The target was an outer membrane protein from Acetobacteraceae, possibly a single domain of it: MENRTYLVFFDWDKSTLTDRARAIVAVAAQASTNTQTTRIEVNGYTDNSASHPGPQGEHYNQELSLRRAQTIKAELVRDGVPGPAIDIHGFGDANPLVPTGPNTREAQNRRVEIILH

The starting design was a 72-residue minibinder: QDPDYYPNTPEKRELLRQLVAARRKNKGKKVKKGEPLVRAAFLYASAYANGQVPENVSVEMLRRLLKALEAQ

The predicted pose of the binder on its target:
């Protein structure tokens, strides 16, 4: 079973949406209406470039990833998606899209994955 | 620091098209979804198949992703 996936990217240390990000969220919202979507999973991520490795950096990245997911959910709702259909998660710097060495800024990893089920 | 955005060139779109085709070829086969490049290839392919041209991926990365899928 292939789920529709959309990728929204974020500037370093930001959870605000760029114009490109808003356009992608609008496409995802429209697609959820045009398909038999019953649940939307919104998974937030960071790269691993926190100031310090260890628990404080992990905690900061966990919080940032959740803020990114919350921002995407709010935009989906603004675009007409019912809030109860949307599950959000923040994964910090876990599950990088592109592997990097430690403490590395990587734009492909600063992302939210929107998954229509 | 790496550039955050890569232009939407015909070469980029062609590589994305090939990535979508390669993902379809691997549909129903055992693939190493835990391998980061294979998982990334599936995600970028899905995004493109669904109408998105991912802005943060380079032509060079797309070639790596395609090679990783073809090695499956």
């Amino acid at each position: 079973m292939e789920n529709r996936t959309y990728l929204v990217f974020f500037d370093w240390d930001k959870s605000t949406l760029t114009d490109r990000a808003r356009a992608i969220v609008a496409v995802a919202a429209q697609a959820s209406t045009n398909t038999q979507t019953t649940r939307i999973e919104v998974n937030g991520y960071t790269d691993n470039s926190a100031s310090h490795p260890g628990p404080q950096g992990e905690h900061y990245n966990q919080e940032l990833s959740l803020r990114r997911a919350q921002t995407i959910k709010a935009e989906l709702v603004r675009d007409g998606v019912p809030g109860p259909a949307i599950d959000i998660h923040g994964f910090g710097d876990a599950n990088p899209l592109v592997p990097t060495g430690p403490n590395t800024r990587e734009a492909q990893n600063r992302r939210v994955e929107i998954i229509l089920h | 620091q790496d550039p955050d955005y890569y232009p939407n060139t015909p070469e980029k779109r062609e590589l994305l098209r090939q990535l979508v085709a390669a993902r379809r070829k691997n549909k129903g086969k055992k693939v190493k979804k835990g391998e980061p490049l294979v998982r990334a290839a599936f995600l970028y392919a899905s995004a493109y198949a669904n109408g998105q041209v991912p802005e943060n991926v380079s032509v060079e990365m797309l070639r790596r992703l395609l090679k990783a899928l073809e090695a499956q």

The site spanned target strands bearing Thr5, Leu7, Phe9, Arg111 and Glu113, a helix bearing Arg20 and Ile24, and loops that included Leu97, Pro99 and Gln108. The binder laid its second helix across this surface, with its own loops reaching the surrounding residues. All structures and binding effects described here came from prediction, not from laboratory measurement. Each variant was built on and compared with the best design up to that point, called the parent.

Replacing Ser46 with Trp, in the binder's second helix, gave a better predicted binder. Serine had hydrogen-bonded to the backbone of target Asn3 and Thr5, whereas tryptophan lay against Asn3 and Arg4. Binder Leu43 also reached target Leu7, although binder Arg23 lost its salt bridge to target Glu2 and binder Asn50 lost its contacts. The surface covered by the large ring may have outweighed those losses. This variant became the parent.

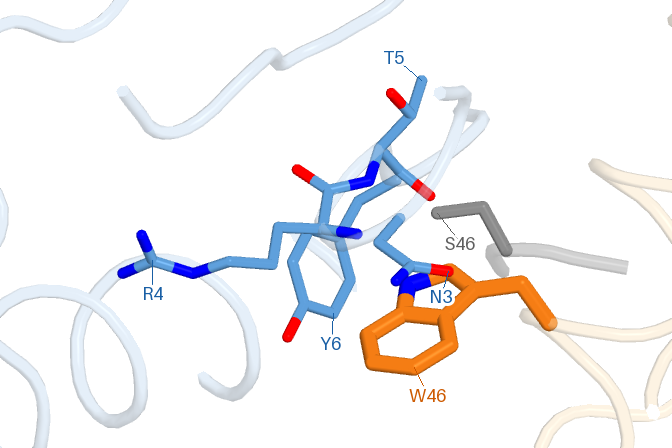
Ser46 to Trp beside target Asn3, Arg4, Thr5 and Tyr6, with the old side chain gray, the new one orange and target residues blue. In every panel, a dashed line is a polar contact in that particular model; a bond that most other predictions lack is treated as absent in the text.

Tyr44 to Phe, in the same helix, made a poorer predicted binder. Tyrosine had nestled against target Leu7, Phe9 and Gln108 and hydrogen-bonded to Gln108. Phenylalanine, which lacks the hydroxyl, lost that bond and the Leu7 contact, suggesting that this spot suited an aromatic ring with a polar tip.

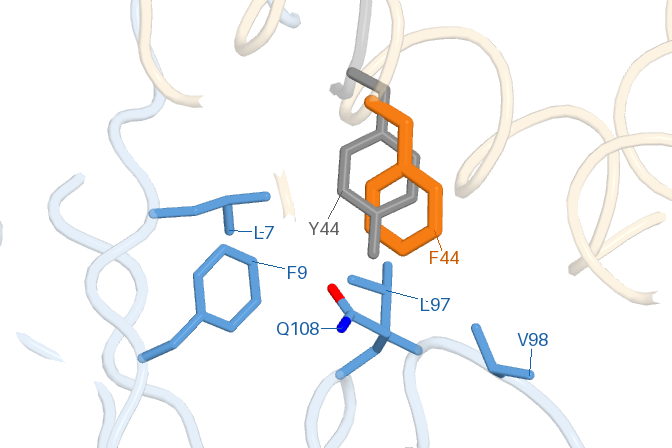
Tyr44 to Phe among target Leu7, Phe9, Leu97 and Gln108.

Together, Gln1 to Lys, Pro36 to Val and Val53 to Asp produced a far poorer predicted binder. In the parent, Pro36 of the second helix rested on target Pro99. Of the two loop residues, Val53 grazed target Arg20 and Gln1 had no lasting partner. The variant could not be placed reliably on the target, and no single replacement could be blamed.

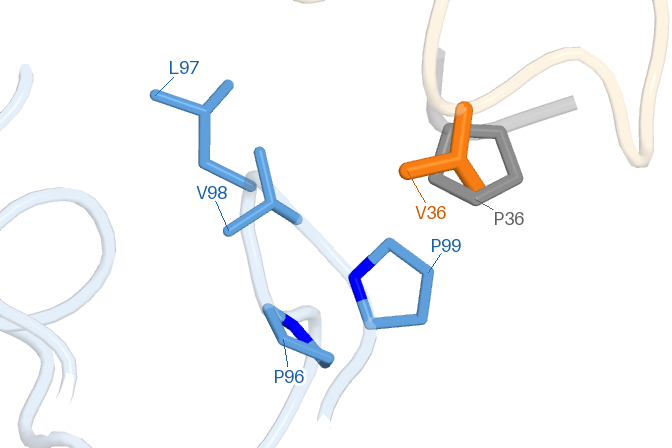
Pro36 to Val beside target Pro96, Leu97, Val98 and Pro99.

With Leu37 to Glu, the design was a much poorer predicted binder. This second-helix leucine had only brushed target Val98 and Pro99, yet no dependable binding arrangement emerged without it. A charge may have been costly beside those nonpolar residues, or the leucine may have supported the binder's own fold.

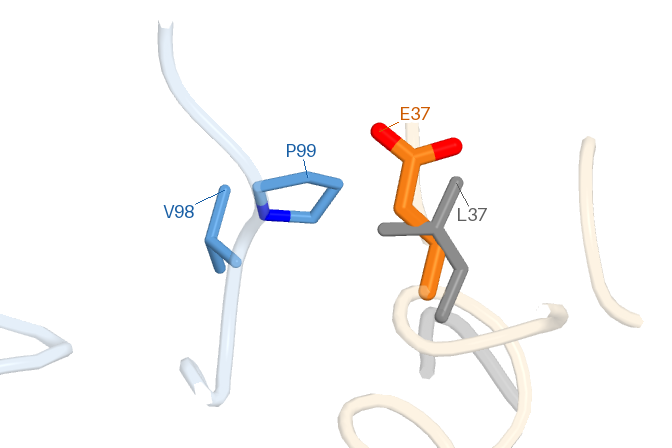
Leu37 to Glu near target Val98 and Pro99.

Arg39 to Lys, also in the second helix, yielded a far poorer predicted binder. Arginine had formed salt bridges with target Glu2 and Glu113, despite the nearby positive charge of target Arg111. Lysine preserved the charge, but the binder's position became uncertain. Arginine's reach and its broad, hydrogen-bonding tip probably mattered too.

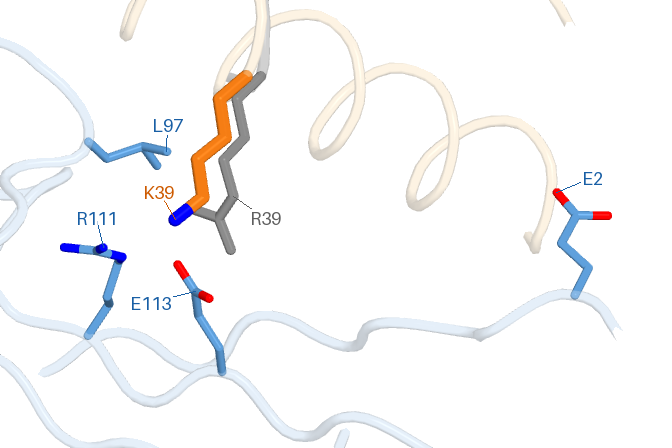
Arg39 to Lys with target Glu2, Leu97, Arg111 and Glu113.

In the binder's opening loop, Asp2 to Asn made a better predicted binder. Aspartate had formed salt bridges with target Arg105 and Arg110, while asparagine hydrogen-bonded to target Glu106. A neutral amide can donate a hydrogen bond to a carboxylate that aspartate would repel, which may explain why the trade paid off. Asn2 joined Trp46 in the parent.

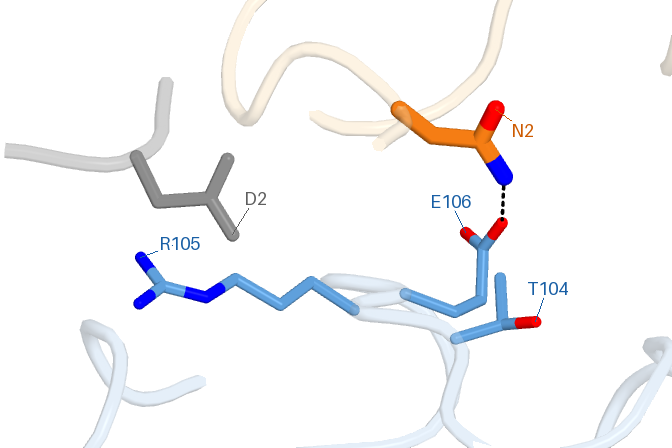
Asp2 to Asn, with the binders superimposed, near target Thr104, Arg105 and Glu106.

The loop replacement Lys33 to Pro resulted in a poorer predicted binder. Neither residue kept in touch with the target. Elsewhere, binder Leu37 gained contact with target Pro99, and binder Asn2 lost its bond to target Glu106. Proline may have constrained the loop awkwardly, but local contacts offered no explanation.

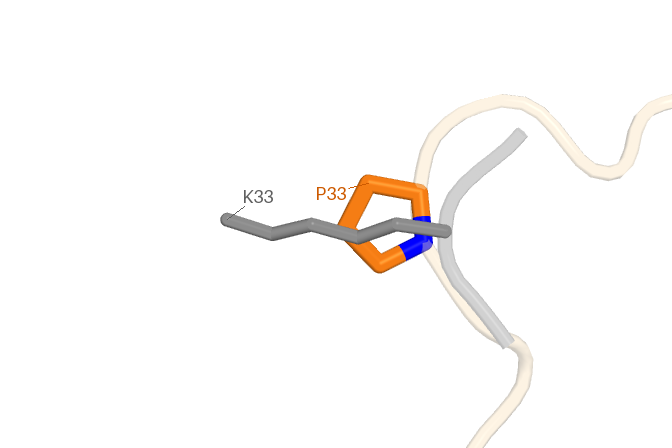
Lys33 to Pro, with no target residue close enough to show.

Val53 to Thr left the design about as good a predicted binder as the parent. The loop's glancing contact with target Arg20 became a hydrogen bond through the binder's backbone. That extra bond brought no clear advantage, and Val53 stayed.

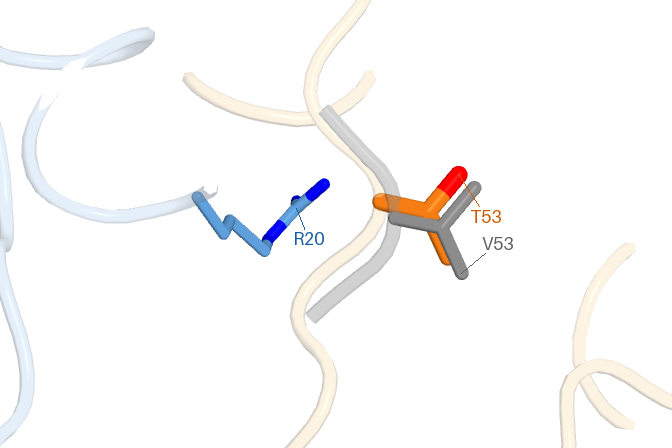
Val53 to Thr beside target Arg20.

After Ala49 to His, in the second helix, predicted binding was essentially unchanged. Neither the small methyl group nor the larger ring engaged the target consistently, and the replacement was not carried forward.

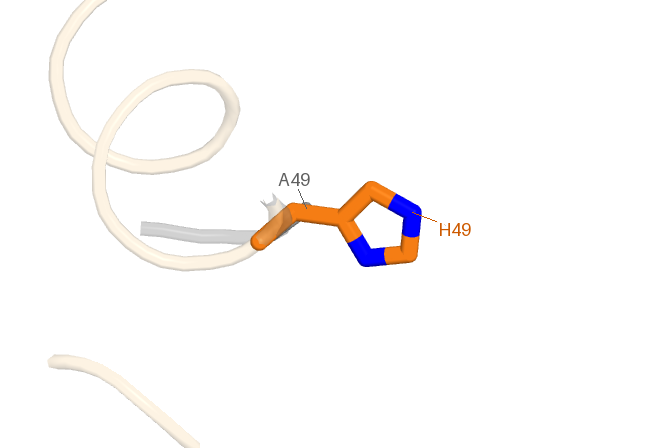
Ala49 to His, with no target residue within drawing range.

The next variant combined Lys12 to Arg and Leu16 to Phe in the first helix with Leu65 to Arg in the third, and it was a better predicted binder. None of the old residues had held a target contact, and of the new ones only Arg65 did, hydrogen-bonding to target Gln108. Binder Tyr44 gained contact with target Phe9, while binder Trp46 and Gln52 bonded to the backbone of target Thr5 and Leu7, respectively. Contacts from binder Glu55 to target Arg20 and binder Met61 to target Val98 disappeared, as did binder Asn56's bond to the backbone of target Ala107. The new hydrogen bonds plausibly helped, but no replacement was tested alone. All three entered the parent.

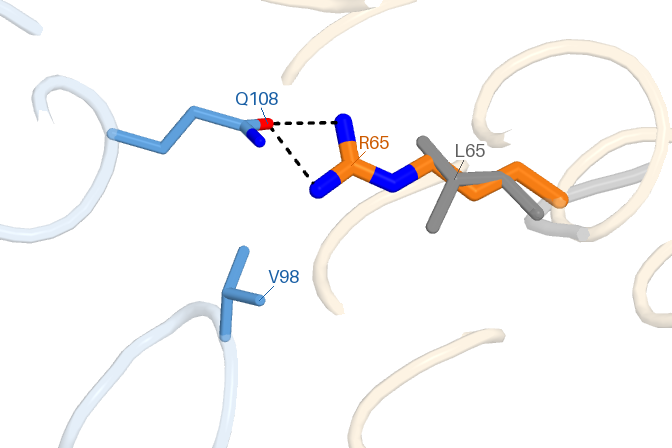
Leu65 to Arg near target Val98 and Gln108.

Arg39 to Gln gave a far poorer predicted binder. The salt bridge to target Glu113 vanished, and the shorter, neutral glutamine found no lasting partner. Together with the lysine result, this suggested that the position needed both arginine's charge and its shape.

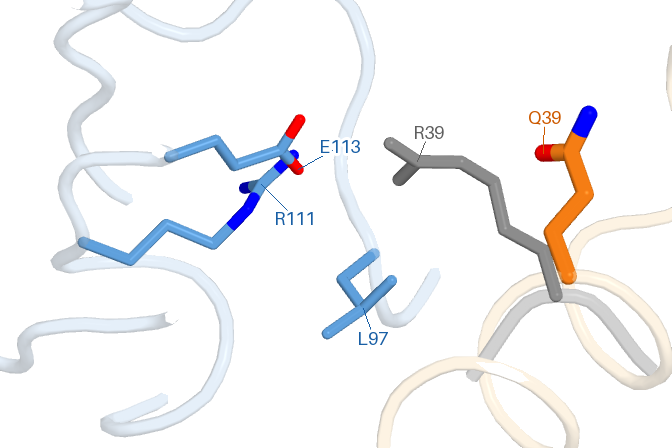
Arg39 to Gln with target Leu97, Arg111 and Glu113.

A variant carrying Arg23 to His, Val57 to Lys and Arg65 to Gln was a much poorer predicted binder. In the parent, Arg23 of the first helix skimmed target Glu2, while loop residue Val57 leaned on target Gln108 and Arg65 hydrogen-bonded to it. The variant had no convincing placement. Disturbing the surroundings of Gln108 was one possible cause, though the effects could not be separated.

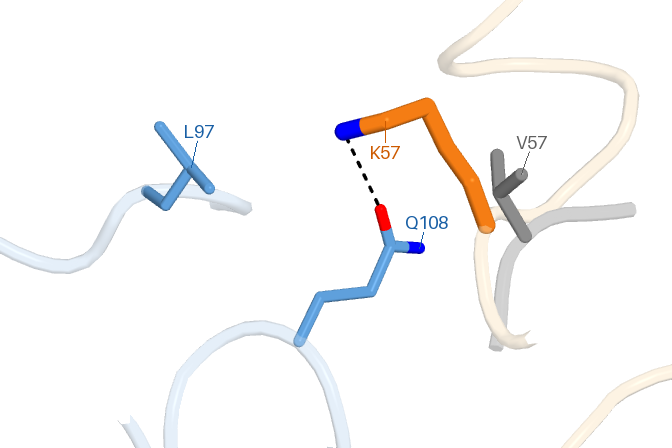
Val57 to Lys near target Leu97 and Gln108.

On its own, Val57 to Phe made a far poorer predicted binder. Compact valine had fitted against target Gln108, whereas with phenylalanine the complex was too uncertain to interpret. Both side chains are hydrophobic, so size or shape was the likelier problem.

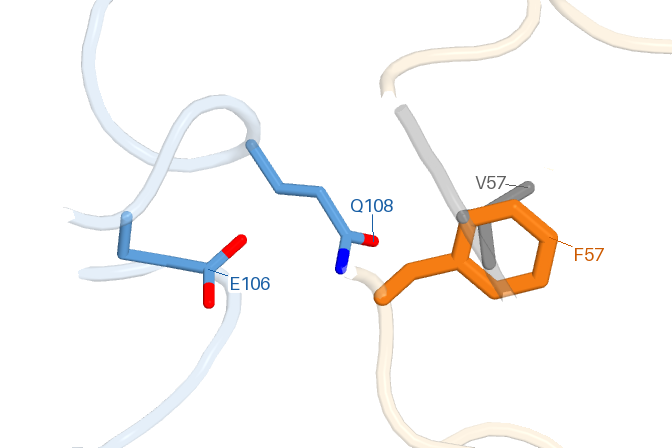
Val57 to Phe beside target Glu106 and Gln108.

Combining Leu43 to Ile, Asn56 to Tyr and Arg65 to Gly led to a much poorer predicted binder. Leu43 in the second helix had covered target Thr5 and Leu7, and loop residue Asn56 had fitted against target Phe9, Ala107 and Gln108. No trustworthy arrangement remained. Altered branching at 43, added bulk at 56 and removal of the hydrogen-bonding side chain at 65 could each have contributed.

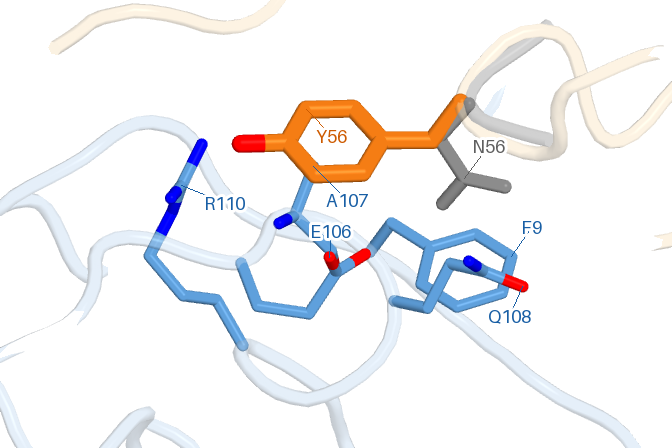
Asn56 to Tyr, overlaid on the parent complex, with target Phe9, Ala107 and Gln108.

Phe42 to Tyr, in the second helix, produced a comparable predicted binder. Tyrosine touched target Glu2, where phenylalanine had lacked a regular partner, and binder Gln1 gained a hydrogen bond to the backbone of target Asn103. These additions apparently counted for little, and the parent kept Phe42.

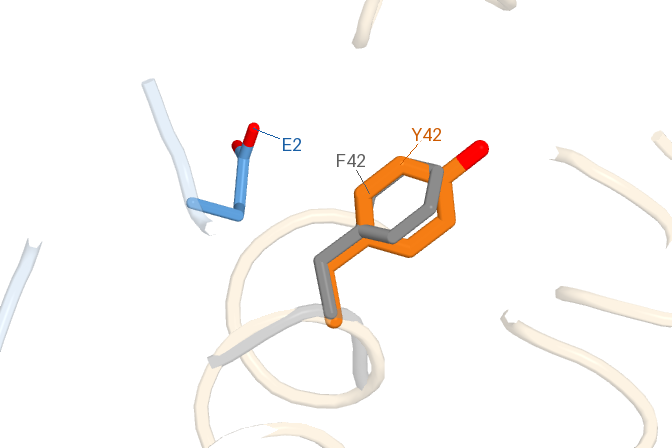
Phe42 to Tyr beside target Glu2.

Tyr44 to Asp turned the design into a far poorer predicted binder. Tyrosine had sat among target Leu7, Phe9, Leu97 and Gln108, hydrogen-bonding to the last. Aspartate held none of these contacts, and binder Gln52 also lost its bond to the Leu7 backbone. A short, charged side chain seemed ill suited to this largely hydrophobic patch.

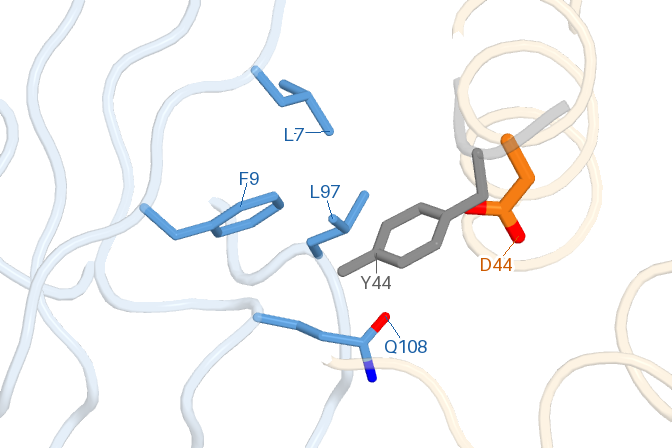
Tyr44 to Asp among target Leu7, Phe9, Leu97 and Gln108.

With Asp4 to Trp, Arg23 to Tyr and Phe42 to Arg, the variant was a much poorer predicted binder. Asp4, in the opening loop, had formed a salt bridge with target Arg110 despite lying near target Asp11. The other two had little or no target contact. Tryptophan cannot make that bridge, but with simultaneous changes and no reliable model of the complex, the cause remained open.

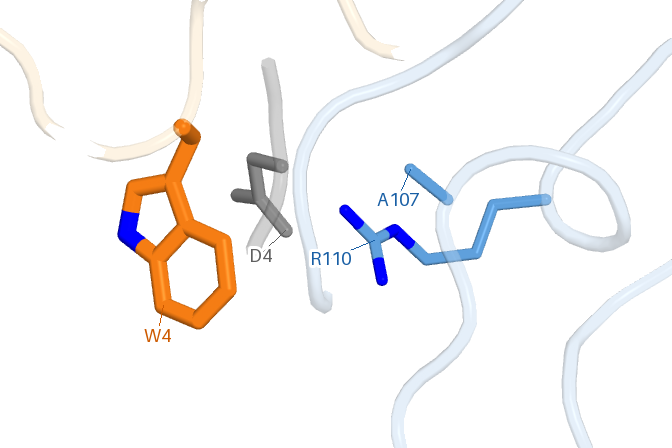
Asp4 to Trp, overlaid on the parent complex, near target Ala107 and Arg110.

Arg23 to Glu alone gave a far poorer predicted binder. Arginine had made only slight contact with target Glu2, yet reversing its charge left the binder without a well-defined position. Repulsion from Glu2 or a disturbance within the binder was possible, though so faint a contact could not settle the matter.

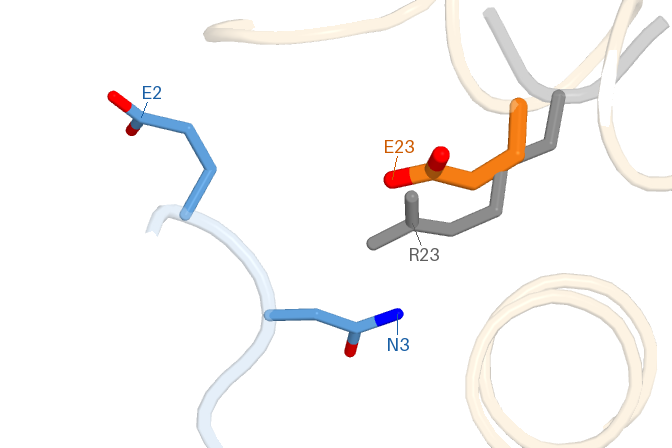
Arg23 to Glu near target Glu2 and Asn3.

Pro36 to Met made a much poorer predicted binder. Proline's ring had sat against target Pro99, and with methionine the binder could not be positioned with any certainty. The long, flexible side chain may have replaced neither that compact fit nor proline's hold on the backbone. The earlier variant containing Val36 was consistent with this reading.

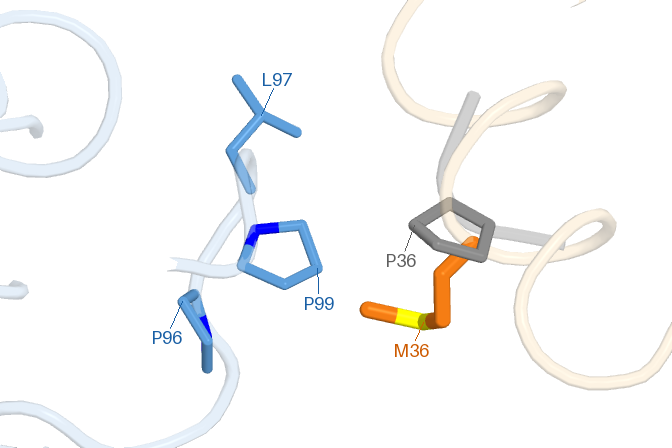
Pro36 to Met beside target Pro96, Leu97 and Pro99.

The best design overall carried Asp2 to Asn, Lys12 to Arg, Leu16 to Phe, Ser46 to Trp and Leu65 to Arg. It was a far better predicted binder than the starting design, with a confidently modelled interface.

Its sequence was: QNPDYYPNTPERRELFRQLVAARRKNKGKKVKKGEPLVRAAFLYAWAYANGQVPENVSVEMLRRRLKALEAQ

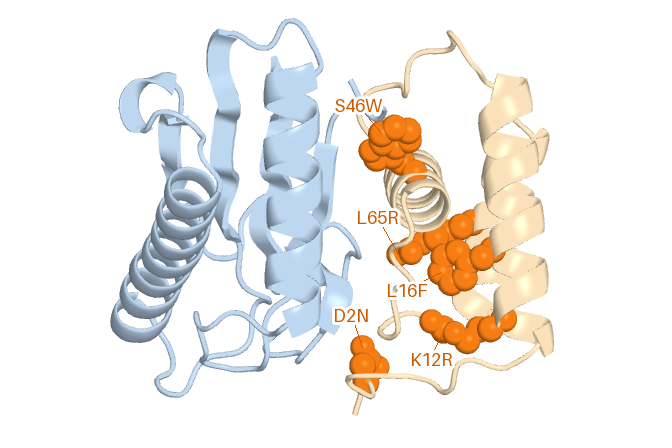
The final complex, with the target pale blue, the binder pale orange and side chains that differ from the start as orange spheres.

Against this target, the predictions favored an interface built around the binder's second helix. Tyr44 supplied a ring for target Leu7, Phe9 and Leu97 and a hydroxyl for Gln108, while Arg39 paired with target Glu113. Nonpolar Pro36, Ala40 and Leu43 met target Pro99, Leu97 and the Thr5–Leu7 stretch, respectively, and bulky Trp46 was preferred to serine beside the target backbone at Thr5.

Around that helix, the predictions favored neutral Asn2 near target Glu106 and compact Val57 against target Gln108. The best design also paired Asp4 with target Arg110, Gln52 with the backbone of target Leu7, Asn56 with target Phe9 and Ala107, and Arg65 with target Gln108, although their separate contributions were untested.

The changes to avoid, by these predictions, were removing the hydroxyl or ring at binder position 44, putting lysine or glutamine at 39, placing glutamate at 23 or 37, adding bulk at 36 or 57, and introducing proline at 33. Even chemically similar replacements could be costly, and an added contact did not always make a better predicted binder.